# Mutating a minibinder against phosphoglycolate phosphatase

The target is phosphoglycolate phosphatase from an unclassified Candidatus Latescibacteria bacterium: MIKAVLLDMDGTITKPYIDWRRLREEIGAPEGIPLLDYIYGLPGGEREKALGTLEEREEEAALNAPLEEGAGELLRELRAMGVRTALVTNSNRRCAEIVLRRLGVEPDLVLSREDGRIKPSPDLVRKAVEALGVSPEEAVMVGNGSYDLKASEAAGVRFILLRRPGYEIEHEPSVGSLSEVLVLLGRELCRYTSTDAVTAAGRRASWS

The starting binder has 78 residues: PNLDEMDEEELEAYFDRRLDELYEAYERLVRRLIEEEGLPYSEAKREAFRQYVKSLRATKARVEEAFRRARERARRAQ

Computed backbone of the complex, before any changes:
């Protein structure tokens, strides 16, 4: 049974906005390494400049990225059903606060880059499930990127991919909109006896 | 059907069917909103979602109460 839903922020609660490829080029970061890990490896003055560039783009996205349709409704309905919620983001806390203020609804928990090692490390996901008082098997992560998937897998937390045009990650289960998350999880959100209840569903977007 | 006459296994099967029916009703409503009312796909899904969530919430409450009562009956039968 699912008792908690963890949500990524950039590109999941908000529509994709940051041009990550161009930003990596501006900073000089190679593909295949988390951008912040690269930045923190730079010499002091270069690190401060690169971090400033990243933070400027993140704040711009927090202020201006259109909200994903159904994000507020998802959080409100999960709460109404007694399901715990967390925002788990590689962005900073200020950006998370901006987005949540625009959204007009709060999750039960917000974990940002100040709270631990960022995704693809499982650290933030593990901290979220612990703070929400659930087991990894009782949680699901919703995100749009490979770092969300990798962090979730390493934490033993099931993952739902929000599909985005131009993103190359392949994963099932996946959804085309956040509204589909509740449709996908409907059986899992109903409390009844079997820990295997999710394996019987299978009709729309399943994981076995 | 009388839920008070069902054990937990019978309740699981009953509610599995009800949850399948909720999904099927959601799908039918999406199709109806597109084909009969001409809504765009994303709008049809959002409207069907709102109705699905109301039914899901009500079903969740029924599940919780039915299993609570069934567990009480099982305890009393000892």
């Amino acid at each position: 049974m699912i008792k908690a839903v963890l949500l990524d922020m950039d590109g999941t609660i908000t529509k994709p906005y940051i041009d990550w490829r161009r930003l990596r080029e501006e900073i000089g970061a190679p593909e295949g390494i988390p951008l912040l890990d690269y930045i923190y490896g730079l010499p002091g003055g270069e690190r401060e400049k690169a971090l400033g560039t990243l933070e400027e783009r993140e704040e711009e996205a927090a202020l201006n990225a259109p909200l994903e349709e159904g994000a507020g409704e998802l959080l409100r309905e999960l709460r109404a059903m007694g399901v715990r919620t967390a925002l788990v983001t590689n962005s900073n806390r200020r950006c998370a606060e901006i987005v949540l203020r625009r959204l007009g609804v709060e999750p039960d928990l917000v974990l940002s880059r100040e709270d631990g090692r960022i995704k693809p490390s499982p650290d933030l996901v593990r901290k979220a499930v612990e703070a929400l008082g659930v087991s990894p098997e009782e949680a699901v992560m919703v995100g749009n990127g490979s770092y969300d998937l990798k962090a979730s897998e390493a934490a033993g937390v099931r993952f739902i991919l929000l599909r985005r045009p131009g993103y190359e990650i392949e994963h099932e289960p996946s959804v085309g909109s956040l509204s589909e998350v509740l449709v996908l999880l409907g059986r899992e959100l109903c409390r009844y006896t079997s820990t295997d209840a999710v394996t019987a569903a299978g009709r729309r977007a399943s994981w076995s | 059907p009388n839920l008070d006459e069902m054990d937990e296994e019978e309740l699981e099967a009953y509610f599995d069917r009800r949850l399948d029916e909720l999904y099927e009703a959601y799908e039918r409503l999406v199709r109806r909103l597109i084909e009969e009312e001409g809504l765009p796909y994303s709008e049809a899904k959002r409207e069907a979602f709102r109705q699905y969530v109301k039914s899901l919430r009500a079903t969740k409450a029924r599940v919780e109460e039915a299993f609570r009562r069934a567990r009480e009956r099982a305890r009393r039968a000892q």

The target's site has a nonpolar middle, formed by the helical residues Met81, Leu182, Val183, Gly186 and Cys190. Around it lie Glu68, Glu69, Glu73, Glu77 and Glu180, along with Arg187 and the loop residue Tyr192. The binder covers this surface with two helices.

None of these binders was made or assayed; all structures and binding effects are predictions. Each mutant is built on, and compared with, the parent sequence, meaning the best design so far. The parent changes only where stated.

1. Leu19Phe enlarges a residue in binder helix 1 that rests against the target's Arg187 and Cys190. This mutant is predicted to bind about as tightly as the parent sequence. Phenylalanine keeps the same partners, suggesting that the position has room for a ring but gains nothing from it. Elsewhere, binder Arg57 loses touch with target Ala80 and Met81.

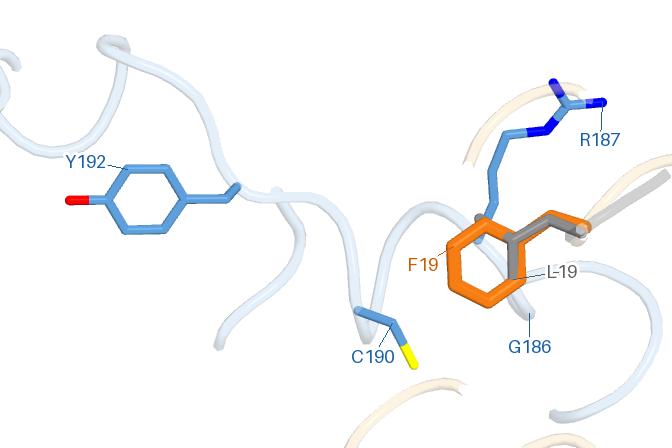
Leu19Phe, with the old side chain in gray, the new one in orange, and target Gly186, Arg187, Cys190 and Tyr192 in blue. Each close-up shows one of several predicted models, with close polar atoms joined by dashes; the discussion ignores those that don't recur across predictions.

2. Glu8Thr/Leu56Val changes a helix 1 glutamate that grazes target Thr193 and a helix 2 leucine that sits on target Met81 and Gly186. The binder with this pair is expected to bind far less avidly than the parent. It cannot be placed reliably on the target. Valine may be too short to fill the space over the glycine, though the mutations are not tested separately.

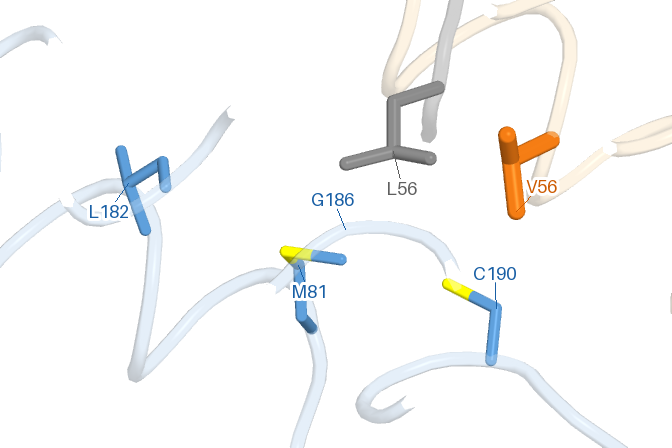
Leu56Val beside target Met81, Leu182, Gly186 and Cys190.

3. Asp20Tyr replaces a helix 1 aspartate that forms a salt bridge with target Arg187. With tyrosine in place, the target is predicted to be engaged far worse than by the parent. No dependable binding arrangement emerges, but a neutral ring cannot form the salt bridge, and that loss is the likely cost.

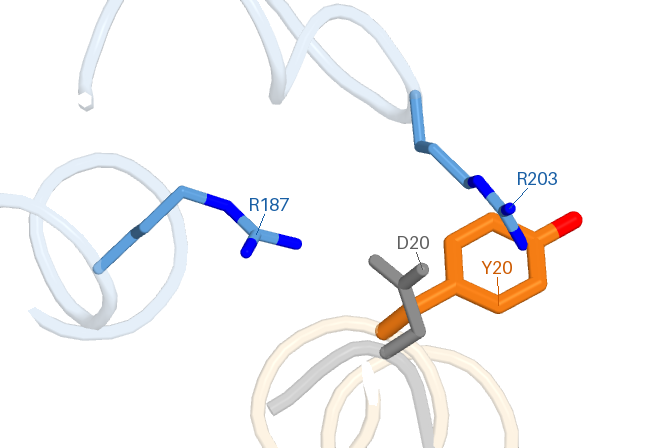
Asp20Tyr laid onto the parent's pose, with target Arg187 and Arg203.

4. Lys60Val shortens a helix 2 side chain that lies against target Met81 and Cys190. Predicted binding under this mutation is severely impaired, and the binder's position becomes uncertain. Lysine's long hydrocarbon stem can serve as a nonpolar contact, and valine probably lacks the reach to replace it.

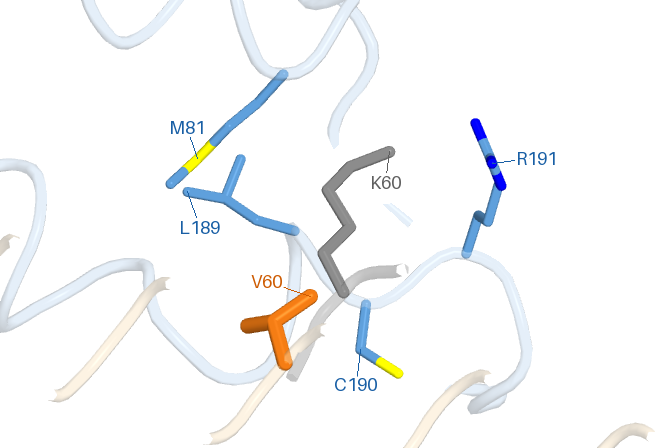
Lys60Val near target Met81, Leu189, Cys190 and Arg191.

5. Asp20Trp exchanges the aspartate paired with target Arg187 for the largest aromatic residue. Once this change is made, the binder is computed to bind far more loosely, with no well-defined complex. Aromatic rings can stack against arginine, but here neither tryptophan nor tyrosine appears to substitute for a small, negatively charged side chain.

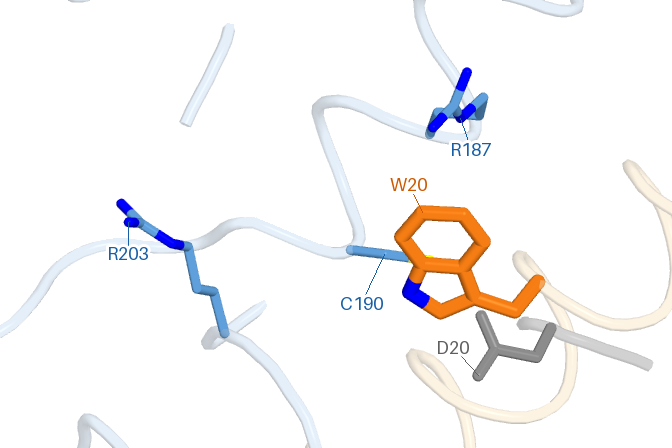
Asp20Trp with target Arg187, Cys190 and Arg203.

6. Phe49Tyr/Tyr52Gln alters two rings on binder helix 2: Phe49 contacts target Glu73, Ser179 and Leu182, while Tyr52 covers target Val183. The pair is predicted to be unfavorable for binding. The geometry is too uncertain to show new contacts. An added hydroxyl at position 49, a lost ring at position 52, or both may disturb the nonpolar packing.

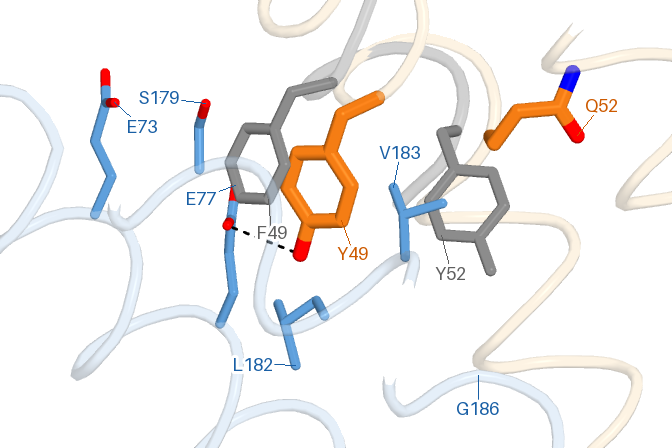
Phe49Tyr/Tyr52Gln among target Glu73, Glu77, Ser179, Leu182, Val183 and Gly186.

7. Ser42Arg/Val53Ala changes a serine that brushes target Glu69 and a valine that leans on target Glu77, both in binder helix 2. This mutant is predicted to bind far more tightly and becomes the parent sequence. Arg42 forms salt bridges with target Glu68 and Glu69 and a hydrogen bond to the backbone of Gly176, although it also approaches the target's positive Lys15 and Arg164. Ala53 still touches target Glu77. Binder Arg46 switches its salt bridge from target Glu69 to Glu73, and binder Leu56 gains contact with target Leu182. Better pairing with the acidic patch is a plausible cause, but alanine, which suits helices better than valine, may also contribute.

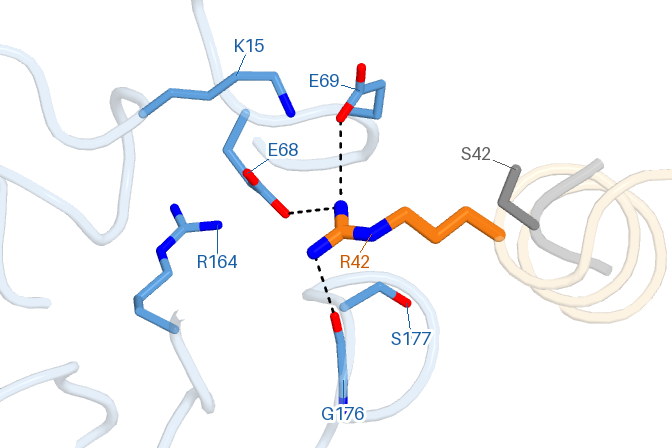
Ser42Arg with target Lys15, Glu68, Glu69, Arg164, Gly176 and Ser177.

8. Tyr26Phe removes the hydroxyl from a helix 1 ring that contacts target Val183. The binder with this mutation is expected to bind less avidly than the parent. The ring still meets Val183, but binder Arg42 loses its bonds to target Glu68 and Gly176 and moves away from Arg164. The cost may therefore be indirect, though the contacts do not show how the hydroxyl matters.

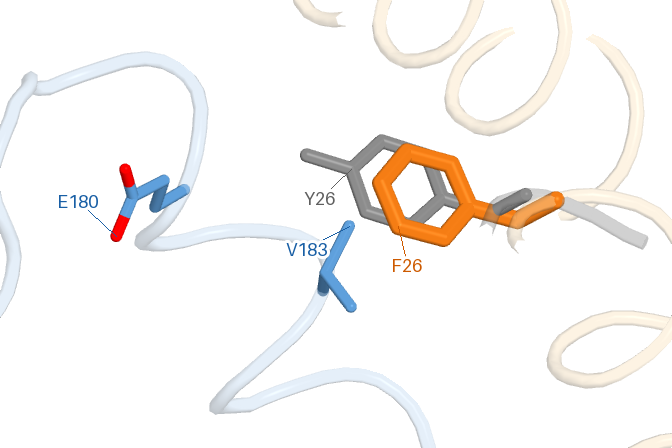
Tyr26Phe beside target Glu180 and Val183.

9. Glu8Gln/Asp20Tyr neutralizes two binder acids. In the current parent, Glu8 hydrogen-bonds to target Ser194 and Asp20 pairs with target Arg187. With both mutations in place, modelled engagement of the target is far worse. Gln8 only skims Ser194, Tyr20 finds no stable partner, and binder Val63 leaves target Tyr192. Since Asp20Tyr alone is similarly damaging in mutant 3, the missing salt bridge is the likelier cause.

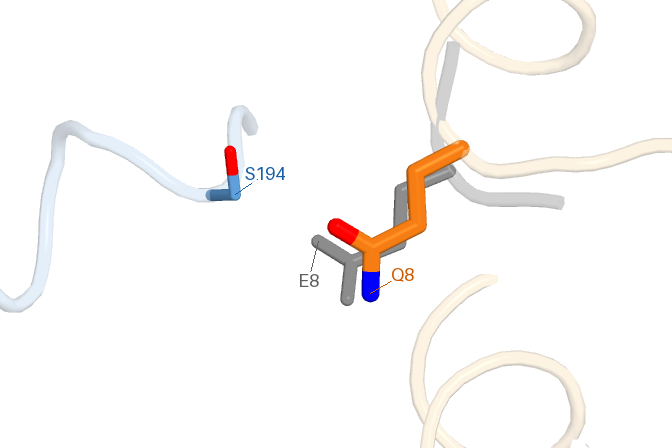
Glu8Gln next to target Ser194.

10. Asp16Tyr/Glu64Leu replaces the other helix 1 aspartate paired with target Arg187, plus a helix 2 glutamate lying against target Tyr192. Computed binding under this pair is greatly impaired. Tyr16 instead touches and hydrogen-bonds to target Arg191, while Leu64 stays on Tyr192. The binder shifts, and its Arg42 loses the bonds to target Glu68 and Gly176. Asp16 may help hold the binder in register, though an effect of Leu64 cannot be excluded.

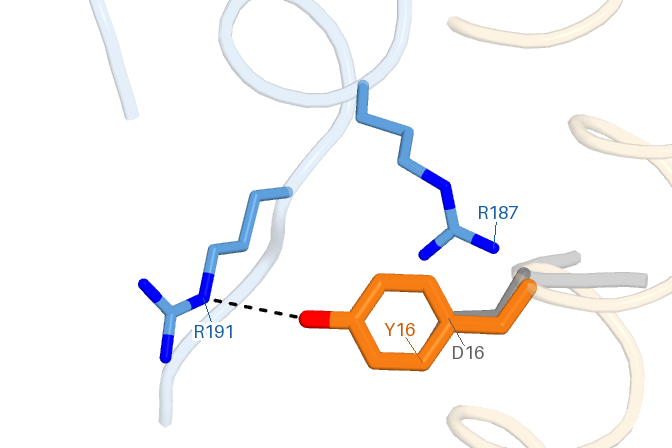
Asp16Tyr with target Arg187 and Arg191.

11. Tyr23Leu puts a smaller nonpolar residue in place of a helix 1 ring that rests on target Val183. Once leucine is introduced, the binder is predicted to bind more tightly, and this mutant becomes the parent. Leu23 hardly reaches Val183, so the contacts do not explain the gain. Leucine may stabilize the helix or ease crowding among nearby rings.

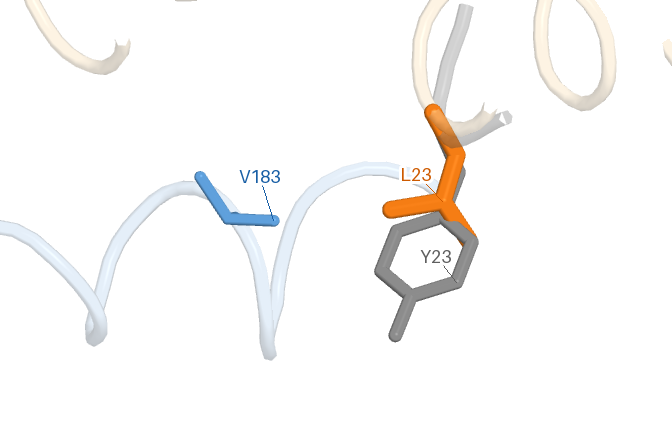
Tyr23Leu beside target Val183.

12. Arg42Ser/Tyr52Pro changes binder Arg42, which in this parent's model only grazes target Gly176, and binder Tyr52, which covers target Val183. The combination is predicted to be highly unfavorable for binding and yields no trustworthy complex. Proline probably disrupts helix 2 as well as removing the ring, and serine gives up a positive charge near the acidic patch. Their effects cannot be separated.

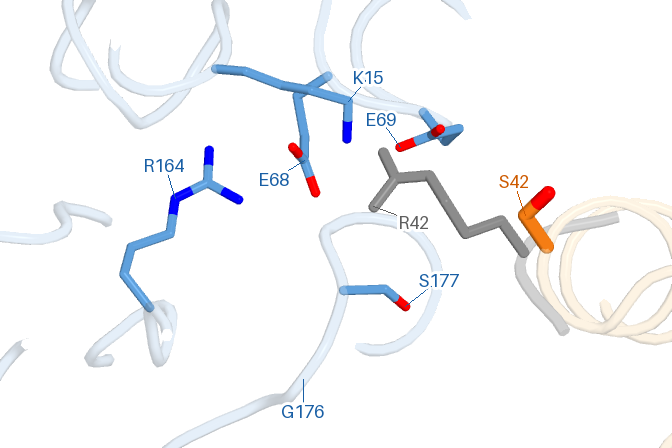
Arg42Ser with target Lys15, Glu68, Glu69, Arg164, Gly176 and Ser177.

13. Glu12Val/Lys60Thr alters a helix 1 glutamate touching target Tyr192 and the lysine that lies along target Met81 and Cys190, here also hydrogen-bonded to the backbone of Leu189. This mutant is predicted to bind more loosely. Val12 meets target Ser194, and Thr60 scarcely reaches Cys190. Binder Leu56 and Arg57 lose target Cys190 and Met81, respectively, although binder Phe49 gains target Glu77. Together with Lys60Val, this suggests that short, branched residues suit position 60 poorly.

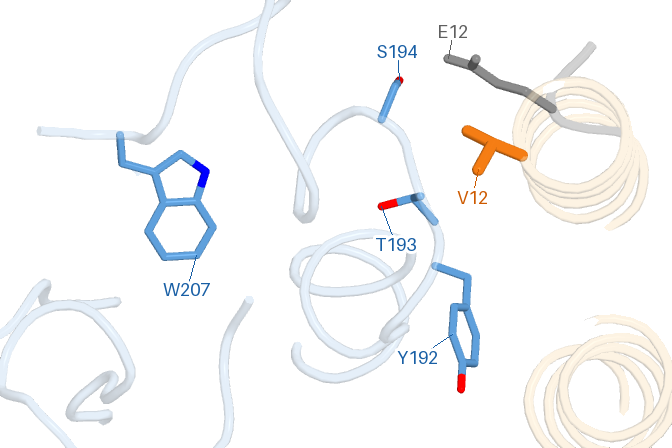
Glu12Val near target Tyr192, Thr193, Ser194 and Trp207.

14. Phe67Asn swaps a helix 2 ring that contacts target Tyr192 for a small amide. The binder with this mutation is expected to bind about as avidly as the parent. Asn67 still meets Tyr192, binder Leu11 and Phe15 join it there, and binder Tyr52 reaches target Leu182. These added contacts may compensate for the lost ring.

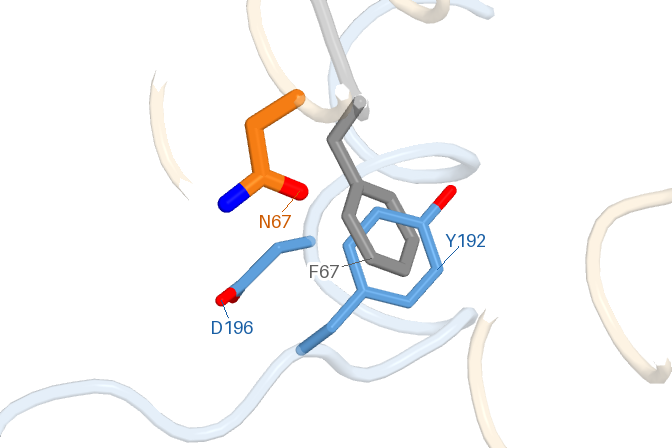
Phe67Asn, with the parent laid onto the mutant's pose, beside target Tyr192 and Asp196.

15. Glu8Leu makes a helix 1 position nonpolar; in this parent, the glutamate has no lasting contact with the target. With leucine in place, the target is predicted to be engaged about as well as before. Leu8 finds no steady partner either, which suggests that this position contributes little to the interface.

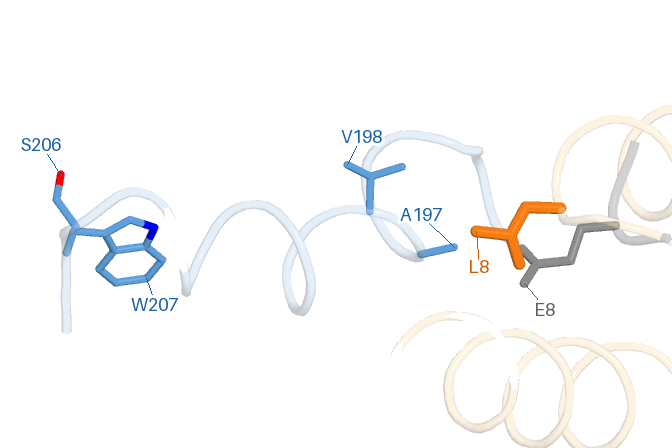
Glu8Leu with target Ala197, Val198, Ser206 and Trp207.

16. Leu23Ser/Leu56Ala shrinks two binder leucines. The first lightly touches target Val183, and the second nestles among target Met81, Leu182, Gly186 and Cys190. Predicted binding under this pair is severely impaired, and no reliable placement is found. Lost packing at position 56 would fit both this result and mutant 2, though serine could also weaken helix 1.

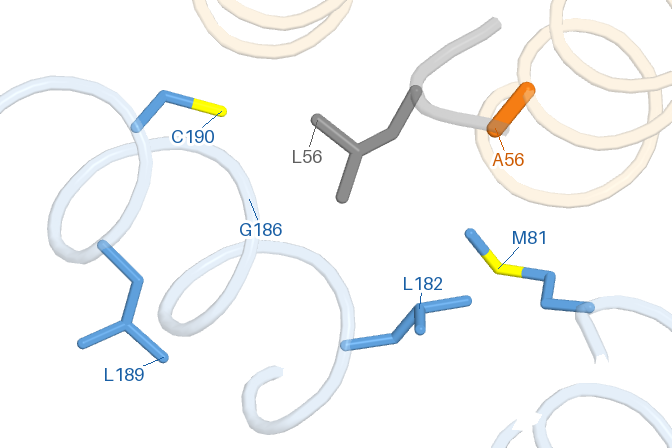
Leu56Ala among target Met81, Leu182, Gly186, Leu189 and Cys190.

17. Tyr41Glu places an acid at a helix 2 position where tyrosine just brushes target Glu180. Once this change is made, the binder is computed to bind more tightly, and the mutant becomes the parent. Glu41 has no persistent target contact, so the interface offers no direct explanation. A glutamate near the start of a helix can stabilize it, which may be the benefit here.

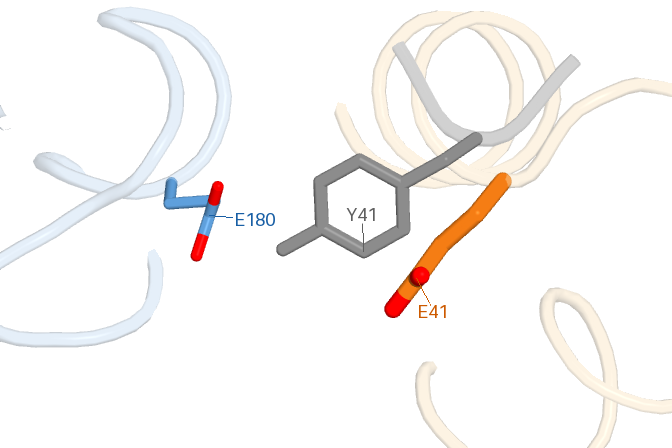
Tyr41Glu near target Glu180.

The best design overall carries Tyr23Leu/Tyr41Glu/Ser42Arg/Val53Ala and is predicted to bind far more tightly than the starting binder: PNLDEMDEEELEAYFDRRLDELLEAYERLVRRLIEEEGLPEREAKREAFRQYAKSLRATKARVEEAFRRARERARRAQ

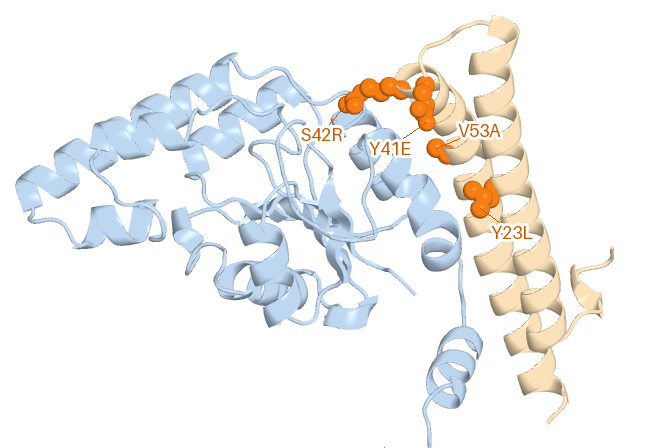
The final complex, with the target in pale blue, the binder in pale orange, and side chains that differ from the start as orange spheres.

Against this target, the predictions favor a nonpolar center flanked by complementary charges. In the center, they favor large side chains on binder helix 2: Phe49 against target Leu182, Tyr52 on target Val183, Leu56 over target Met81 and Gly186, and a long Lys60 reaching target Cys190. On one flank, binder Asp16 and Asp20 supply negative charge to target Arg187. On the other, binder Arg42, Lys45, Arg46, Arg50 and Arg57 pair with the target's glutamates, with Arg42 favored in combination with a small Ala53.

The predictions also prefer leucine to tyrosine at binder position 23, tyrosine to phenylalanine at 26, and glutamate to tyrosine at 41, for reasons that direct contacts leave open. They tolerate Glu8Leu, Leu19Phe and Phe67Asn. They disfavor aromatic residues at position 20 and short, branched ones at 60. On the evidence of paired mutations only, they also argue against replacing Asp16, shrinking Leu56, or altering the rings at 49 and 52, particularly by putting proline into the helix.